The target is a DUF424 family protein from Candidatus Thermoplasmatota, and the binder is a nanobody. Both are numbered sequentially along the chain shown.

Target: MNQEGGDTVSQAKKICIKMYVVGNEIMVAACDAELVGKTLKDGDINFKVSKDFYYDIQGDMKMLEEHLQKATIANLVGERCVKCGVEMGLIMEENILIIDGVPHAQFALMI

Starting nanobody, the first parent sequence: DVQLQASGGGSVQAGGSLRLSCVASQNIFFFNLMGWYRQVPGSQRERVALIGVGITGIAGSVEGRFTISRDNAKNSIYLQMNNLKPEDSAVYYCRALVGRYYWGQGTQVTVSS

Predicted structure:
């Protein structure tokens, strides 16, 4: 989390979160808020950051951390969301895919 | 760890088609990035196709000839390979881009002139 980019909470530091309960899995989809609804393209890769998949609520990094503590599966998009997963020890850096300069990563605890 | 089993390889003449299948032992396809990779002896593995939620990718070397698809009910992804060429000969692997990296068994594709 970059606290030195400014001491004030700005729109650029918000994230979108959507939580799913599927059987015994708690799945969290989250993205940096400015990315929702965008299509990212990088060579052969085309990635739509769908609002329907990533957005139920908007929050800050503390809220994201709290959701990820409960998650058994997560799908994360953006520098802030992915960095949070890495700092919590949930995302292995070799599993981060960079698309149009934007990191994307997933974790699943039962793998 | 997730068990991934690739199958459907074989020998075909140039211009032919094959469909590869990859079945996972766990219900993880809904959120997971999955990919098809190939390797010839002495070379690095290369990603030829990628699929995930809102995301698709096909390597330029096989664009227009290979198609990736997913059947979540069967925990499977597929690679449809059309207009096959001798340079497509390789061992093909499927992989989830989560958890521990291991390649498991692949399926051999051999394309003859």
């Amino acid at each position: 989390m970059n606290q030195e980019g400014g001491d004030t909470v700005s729109q650029a530091k918000k994230i979108c979160i959507k939580m799913y309960v599927v059987g015994n899995e708690i799945m969290v989809a989250a993205c940096d808020a400015e990315l929702v609804g965008k299509t990212l393209k990088d060579g052969d890769i085309n990635f739509k950051v769908s609002k329907d998949f990533y957005y139920d609520i908007q929050g800050d990094m503390k809220m994201l951390e709290e959701h990820l503590q409960k998650a058994t599966i997560a799908n994360l998009v953006g520098e802030r969301c992915v960095k949070c997963g890495v700092e919590m020890g949930l995302i292995m850096e070799e599993n981060i895919l960079i698309i149009d300069g934007v990191p994307h990563a997933q974790f699943a605890l039962m793998i | 760890d997730v068990q991934l089993q690739a199958s459907g390889g074989g020998s075909v003449q140039a211009g032919g088609s094959l469909r590869l299948s990859c079945v996972a032992s766990q219900n993880i396809f809904f959120f997971n990035l999955m990919g098809w990779y190939r390797q010839v002896p002495g070379s690095q593995r290369e990603r030829v196709a990628l699929i995930g939620v809102g995301i698709t990718g096909i390597a330029g070397s096989v664009e227009g000839r290979f198609t990736i698809s997913r059947d979540n009910a069967k925990n499977s992804i597929y690679l449809q390979m059309n207009n096959l060429k001798p340079e497509d000969s390789a061992v093909y692997y499927c992989r989830a881009l989560v958890g521990r990296y291991y390649w498991g068994q692949g399926t051999q594709v051999t394309v003859s002139s």

Every structure and outcome below is a structural model's prediction, plausible but untested in the laboratory.

Q: The first variant carries two substitutions in the nanobody's CDR2 loop, G54L + A59T. Does the pair help?

A: Predicted binding is weaker, so the parent sequence stays. G54 and A59 hold backbone hydrogen bonds to the target's K48 and D44, and both bonds vanish. L54 lies against F47, F53 and Y54 instead, and T59 against I45. Perhaps the new nonpolar contact doesn't repay the lost bonds, though the pair can't be split.

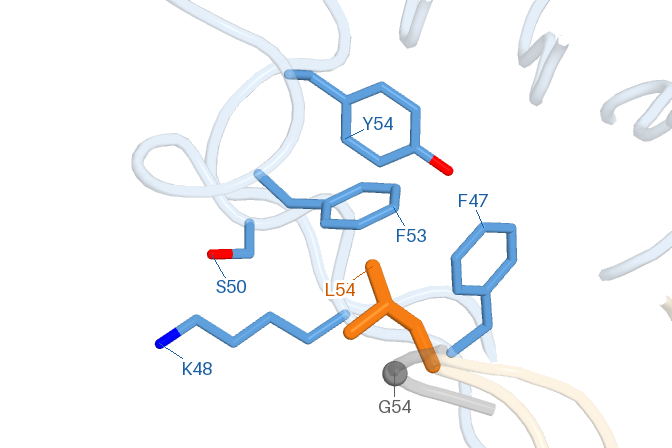
G54L, with the old side chain in gray, the new one in orange and target residues F47, K48, S50, F53 and Y54 in blue. Dashes in these pictures mark polar contacts in a single prediction; the discussion ignores those that don't recur across predictions.

Q: The next variant joins CDR2 to CDR3 with V53T + G99I. What becomes of the parent sequence's binding?

A: Computed binding goes down, and the parent sequence is kept. T53 still touches the target's F53, as V53 does, but its side chain is more polar. I99 loses the backbone hydrogen bond that G99 makes to N95 and finds no lasting contact of its own. Either change could be responsible.

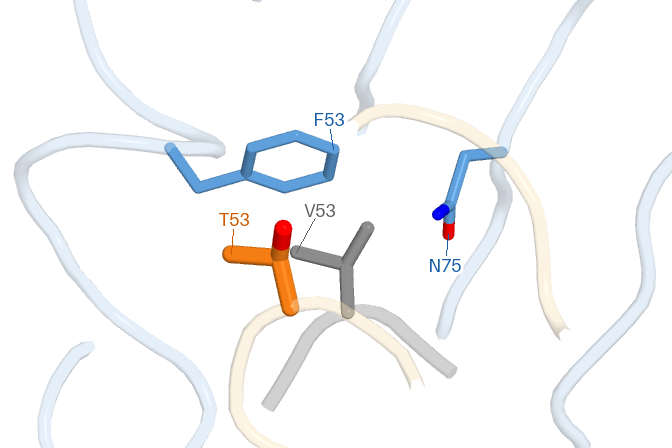
V53T, shown with target residues F53 and N75.

Q: Now Q26V, in CDR1, comes with G54Y. Is a large aromatic ring at 54 an improvement?

A: Predicted binding is about the same, so nothing is carried forward. Q26 only grazes M110 and I111 of the target, and V26 has no lasting contact. Y54 keeps the backbone bond to K48 and adds contact with K48, S50 and F53. Elsewhere, though, L33 and A59 lose backbone hydrogen bonds, which may offset the gain.

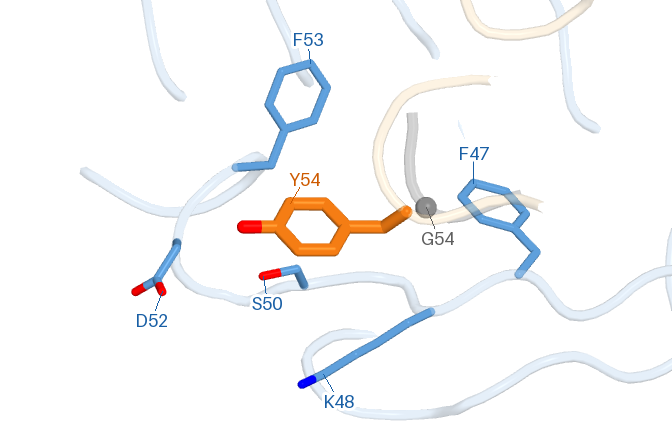
G54Y, shown with target residues F47, K48, S50, D52 and F53.

Q: I55L, in CDR2, changes only the branching of a nonpolar side chain. Can that matter?

A: It can: computed binding goes up, and L55 enters the parent sequence. I55 touches the target's I45, F47 and I99, while L55 keeps only the first two. The contact list therefore doesn't explain the gain. One possibility is that leucine's shape suits this greasy patch better.

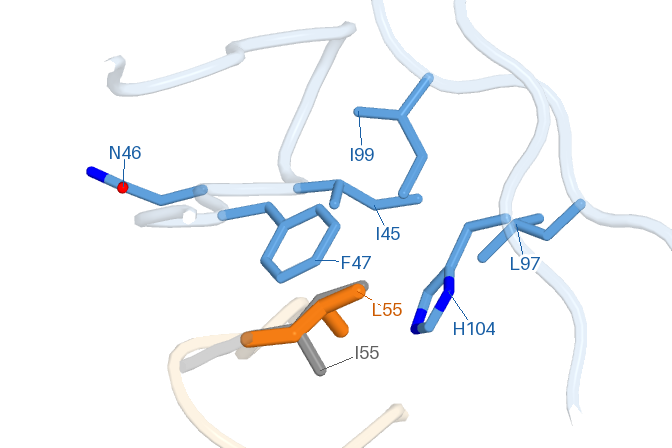
I55L, shown with target residues I45, N46, F47, L97, I99 and H104.

Q: With L55 in place, V53I + G54L enlarges two neighboring CDR2 side chains. Better or worse?

A: Worse, by a plain margin in predicted binding, and the parent sequence stands. I53 still rests on the target's F53, just as V53 does. L54 reaches F47, F53 and Y54 but gives up the backbone bond to K48, and nearby T56 loses its own to N46. Lost backbone pairing may be the cost, though the two substitutions aren't separated.

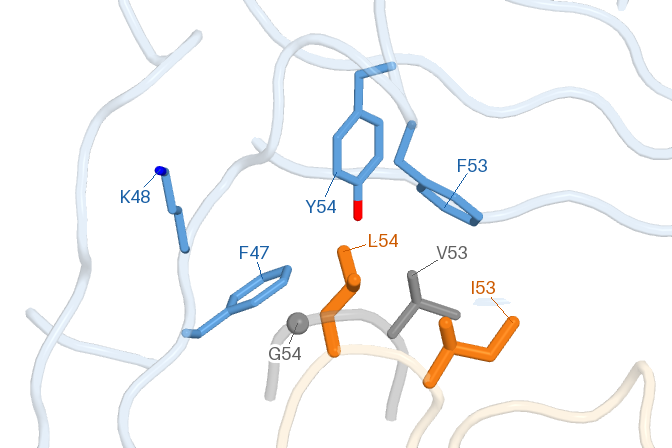
G54L and V53I, shown with target residues F47, K48, F53 and Y54.

Q: L55 lies against the target's I45 and F47. What if L55F puts an aromatic ring there?

A: Predicted binding is far weaker, and L55 remains. The model can't settle on a reliable placement for the variant, so there are no new contacts to interpret. Phenylalanine is also nonpolar, which makes its bulk and flat shape the likelier problem.

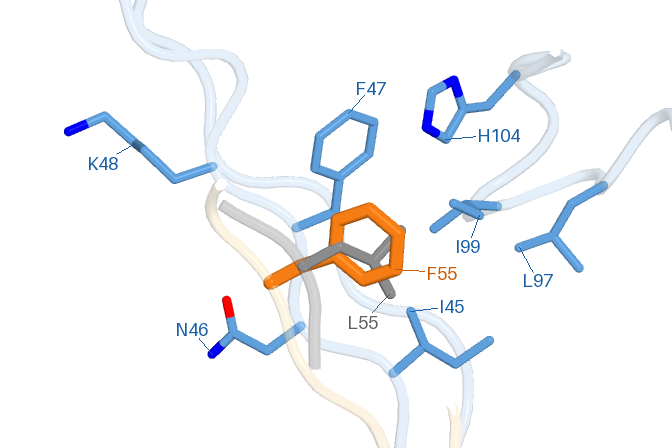
L55F, with the variant laid onto the earlier design's pose, shown with target residues I45, N46, F47, K48, L97, I99 and H104.

Q: G57Y replaces the smallest residue in CDR2's second half with one of the largest. Does the extra surface pay?

A: No, computed binding goes down sharply, and G57 is retained. G57 only brushes the target's D44 and I45, whereas Y57 presses firmly against both. Yet L50 loses its contact with I45, and V98 loses Q106. The big side chain may be crowding its surroundings.

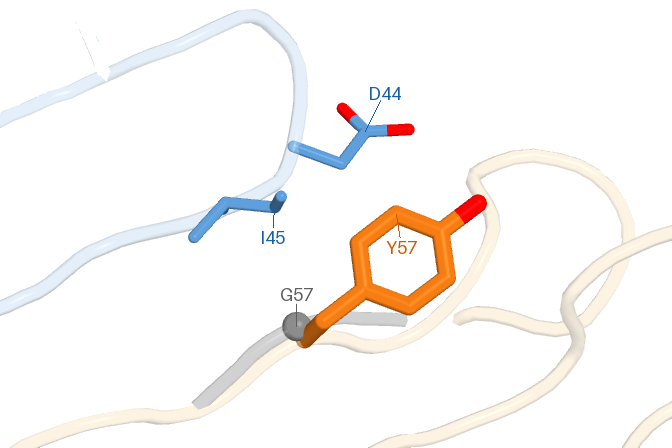
G57Y, shown with target residues D44 and I45.

Q: V53I + G57A makes two modest enlargements in CDR2. How does this variant fare?

A: Predicted binding is stronger, and both substitutions join the parent sequence. I53 keeps V53's contact with the target's F53, and A57 settles against D44 and I45, which G57 only brushed. The whole pose also shifts, with N32 now hydrogen-bonding to H104. A little more nonpolar surface may help, but the credit can't be divided.

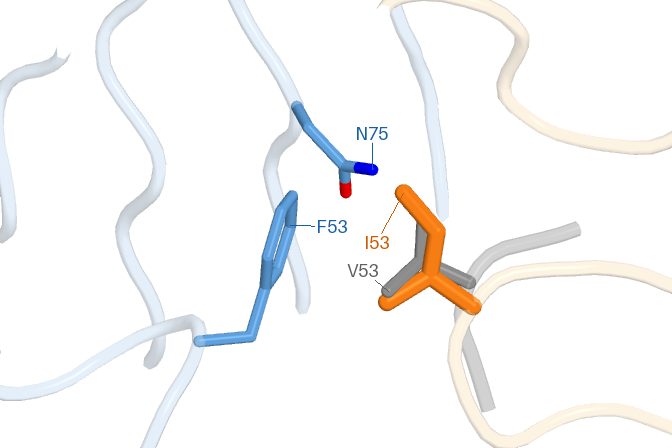
V53I, shown with target residues F53 and N75.

Q: The parent sequence now holds I53, L55 and A57. In CDR3, what does G99A do by adding a single methyl group?

A: Computed binding goes down, and G99 stays. Its backbone bonds to both N95 and Q106 of the target, while A99 keeps only the Q106 bond and gains contact with F107. N32 also loses its hydrogen bond to H104. The methyl may not fit without disturbing that backbone pairing.

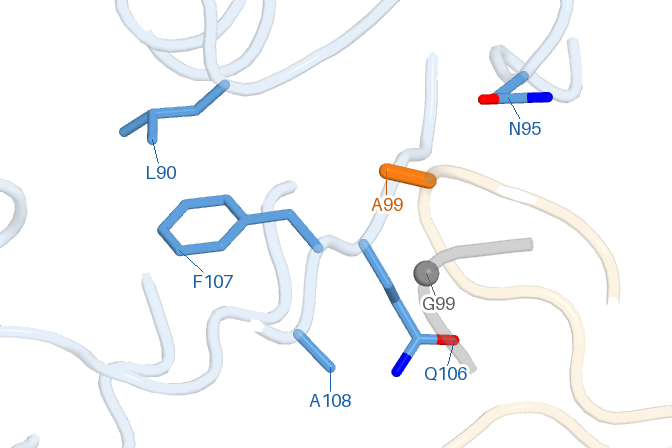
G99A, shown with target residues L90, N95, Q106, F107 and A108.

Q: I58V trims one carbon from a CDR2 side chain. Is so small a cut harmless?

A: Not in the model, where predicted binding is much weaker and I58 is kept. Both residues make only slight contact with the target's D44. The visible losses are in CDR1, where F30 drops a backbone bond to Q106 and N32 its hydrogen bond to H104. Nothing at position 58 itself explains so large a drop.

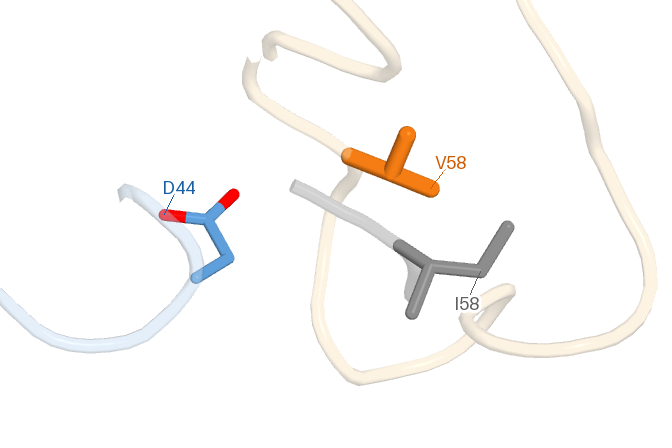
I58V, shown with target residue D44.

Q: G54A is the gentlest change available at position 54. Does it pass unnoticed?

A: Far from it: computed binding goes down by a large margin, leaving G54 in the parent sequence. A54 keeps the backbone bond to the target's K48 and even adds contact with F47. Meanwhile F30 loses its bond to Q106, and N32 loses H104 altogether. The local contacts alone would not foretell this result.

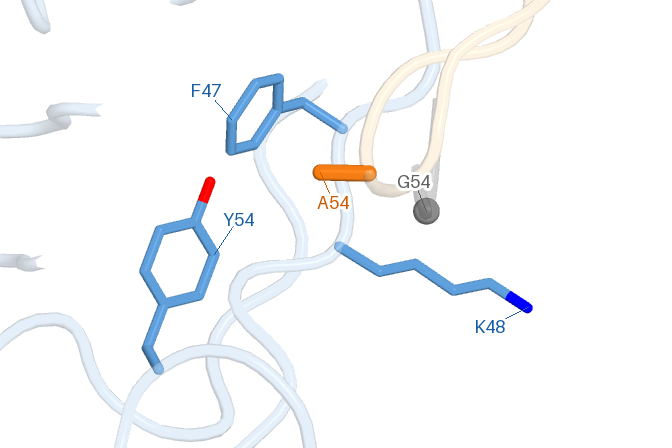
G54A, shown with target residues F47, K48 and Y54.

Q: F29S, in CDR1, swaps an aromatic ring for a small polar side chain. What is the effect?

A: Predicted binding is far weaker, so F29 stays. F29 nestles among the target's Y20, M27 and F53, and S29 has no lasting contact with any of them. F30 also loses V22, I73 and its backbone bond to Q106. Serine is probably too small and too polar for this nonpolar surface.

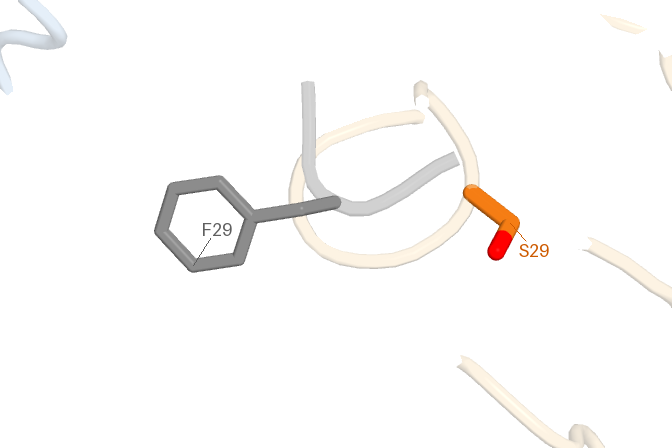
F29S, with the old binder laid onto the new pose and no target residue close enough to be drawn.

Q: G54Y returns, this time alone and in the newer parent sequence. Does tyrosine do any better?

A: Computed binding goes down, and the parent sequence is unchanged. Y54 holds the backbone bond to the target's K48 and lies along K48 and S50, while V98 gains F107. These are additions on paper, so the contacts don't account for the loss.

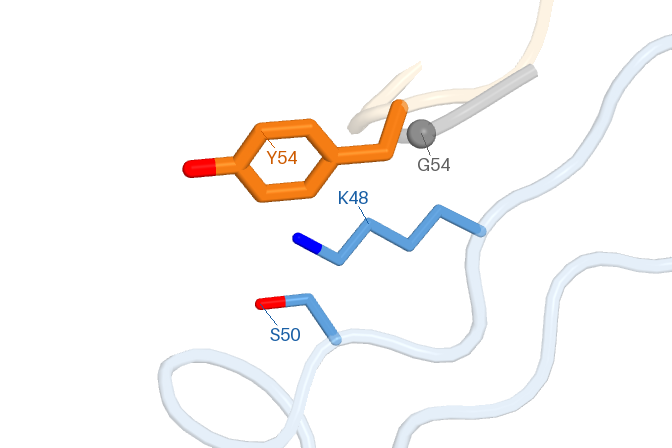
G54Y, shown with target residues K48 and S50.

Q: G54D + A57G places an acid near the target's K48 and returns position 57 to glycine. Does opposite charge help?

A: Predicted binding is weaker, and neither substitution is kept. D54 retains the backbone bond to K48, touches that residue and hydrogen-bonds to S50. G57 goes back to merely brushing D44 and I45, where A57 had firmer contact. That lost contact may contribute, but the variant doesn't isolate it.

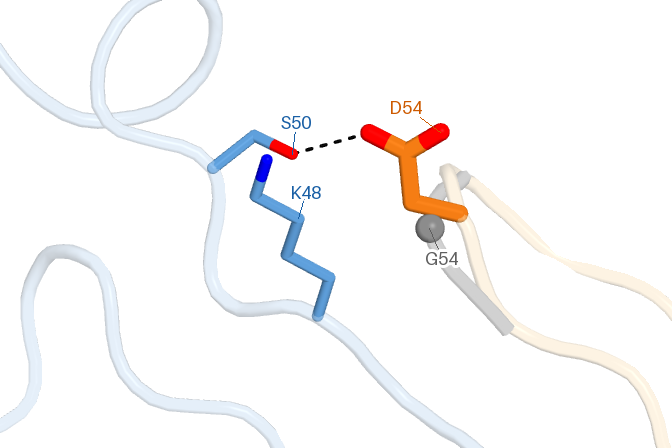
G54D, shown with target residues K48 and S50.

Q: I53 lies against the target's F53. What if I53R puts a long, charged side chain there?

A: Computed binding goes down drastically, and I53 remains. The model finds no dependable placement for this variant, so its contacts can't be read. A positive charge is likely a poor substitute for a nonpolar side chain facing an aromatic ring.

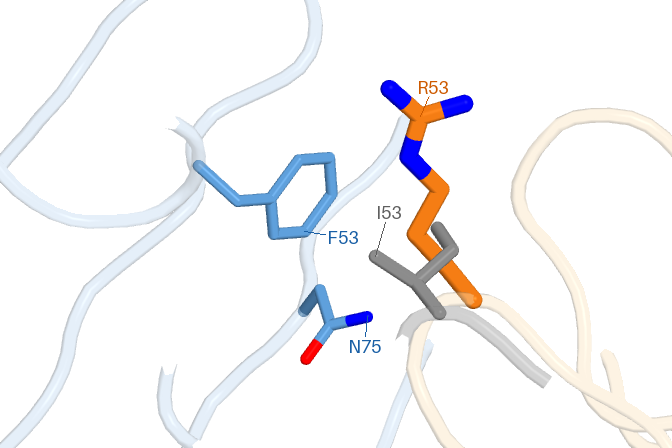
I53R, shown with target residues F53 and N75.

Q: F31M + G54T alters CDR1 and CDR2 together. Which way does binding move?

A: Up: predicted binding is stronger, and M31 and T54 enter the parent sequence. F31 makes little contact with the target, and M31 makes little more. T54 keeps the backbone bond to K48 while touching F47, F53 and Y54. Threonine's mix of small size, a methyl and a hydroxyl may suit this spot, but F31M could share the credit.

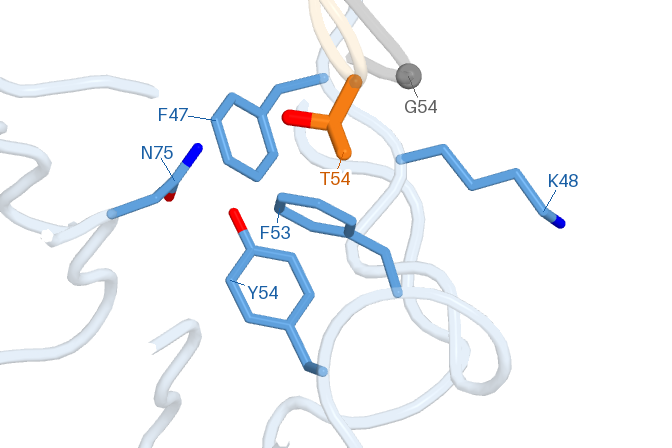
G54T, shown with target residues F47, K48, F53, Y54 and N75.

Q: T54R now tests a long, positively charged side chain at the same position. Is it tolerated?

A: It isn't; computed binding goes down by a wide margin, and T54 stays. Again no trustworthy pose emerges. Arginine would bring both bulk and a positive charge close to the target's K48, which is also positive, and either could be unwelcome.

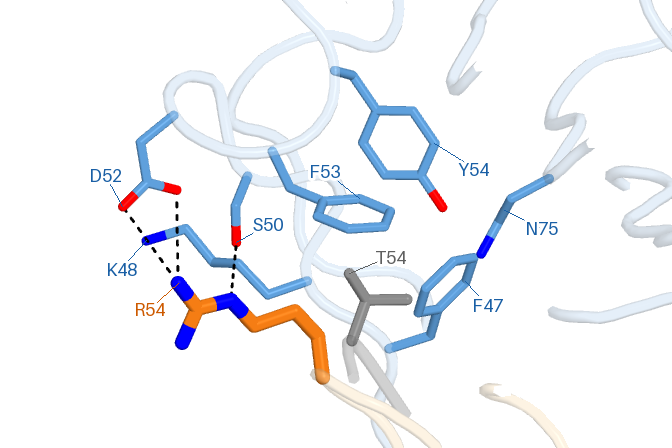
T54R, shown with target residues F47, K48, S50, D52, F53, Y54 and N75.

Q: F29L + N32T changes two CDR1 residues. Can smaller side chains take over their roles?

A: Apparently not, as predicted binding is far weaker and the parent sequence holds. F29 touches the target's V22 and I73, but L29 has no lasting contact. N32 loses its hydrogen bond to H104 and its backbone bond to Q106. M31 picks up M27, I73 and a bond to Q106, which evidently doesn't compensate. The two losses can't be weighed separately.

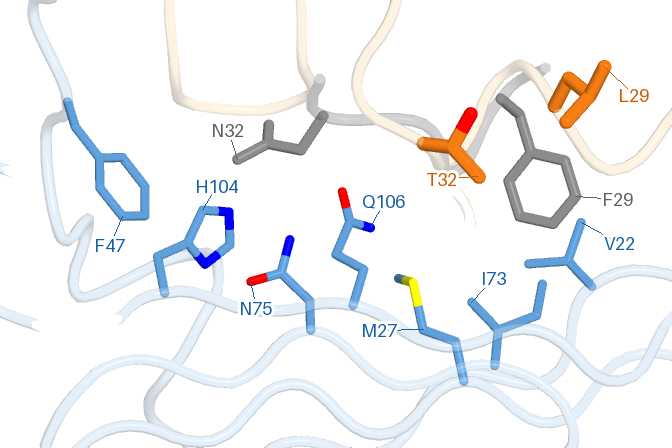
N32T and F29L, shown with target residues V22, M27, F47, I73, N75, H104 and Q106.

The parent sequence left standing is the overall best. It differs from the start by F31M, V53I, G54T, I55L and A57 in place of G57, and its predicted binding is far stronger: DVQLQASGGGSVQAGGSLRLSCVASQNIFFMNLMGWYRQVPGSQRERVALIGITLTAIAGSVEGRFTISRDNAKNSIYLQMNNLKPEDSAVYYCRALVGRYYWGQGTQVTVSS

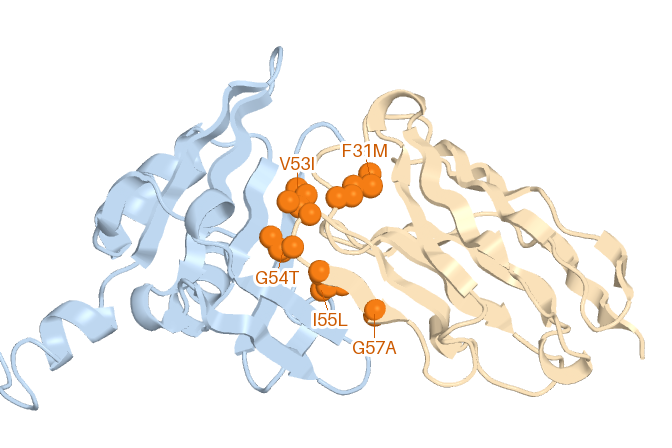
The whole final complex, with the target in pale blue, the binder in pale orange and the side chains that differ from the start as orange spheres.

What does this target want from a binder? In CDR1, the predictions favor an aromatic F29 against V22 and I73: serine alone is far worse, and leucine is far worse alongside N32T. They also favor N32, whose hydrogen bond to H104 recurs in the stronger designs, though its only replacement came with F29L.

CDR2 carries much of the interface. Position 53 calls for a nonpolar side chain against F53; isoleucine arrives in a better variant with G57A, and arginine fails badly. Position 55 prefers leucine, against I45 and F47, to isoleucine or phenylalanine. Position 57 should stay small, since tyrosine is far worse. Position 58 prefers isoleucine to valine, for reasons the contacts don't show.

Position 54 is the most delicate. Threonine succeeds, but together with F31M. Alanine, tyrosine and arginine each lower computed binding when tried alone on later parents, and leucine and aspartate appear only in weaker pairs. Keeping the backbone bond to K48 looks useful but isn't sufficient.

In CDR3, glycine is favored at 99, where its backbone meets N95 and Q106, while nonpolar V98 lies against F107, A108 and I111. Above all, the predictions advise against bulk or positive charge in the middle of CDR2, and against judging a substitution by its added contacts alone.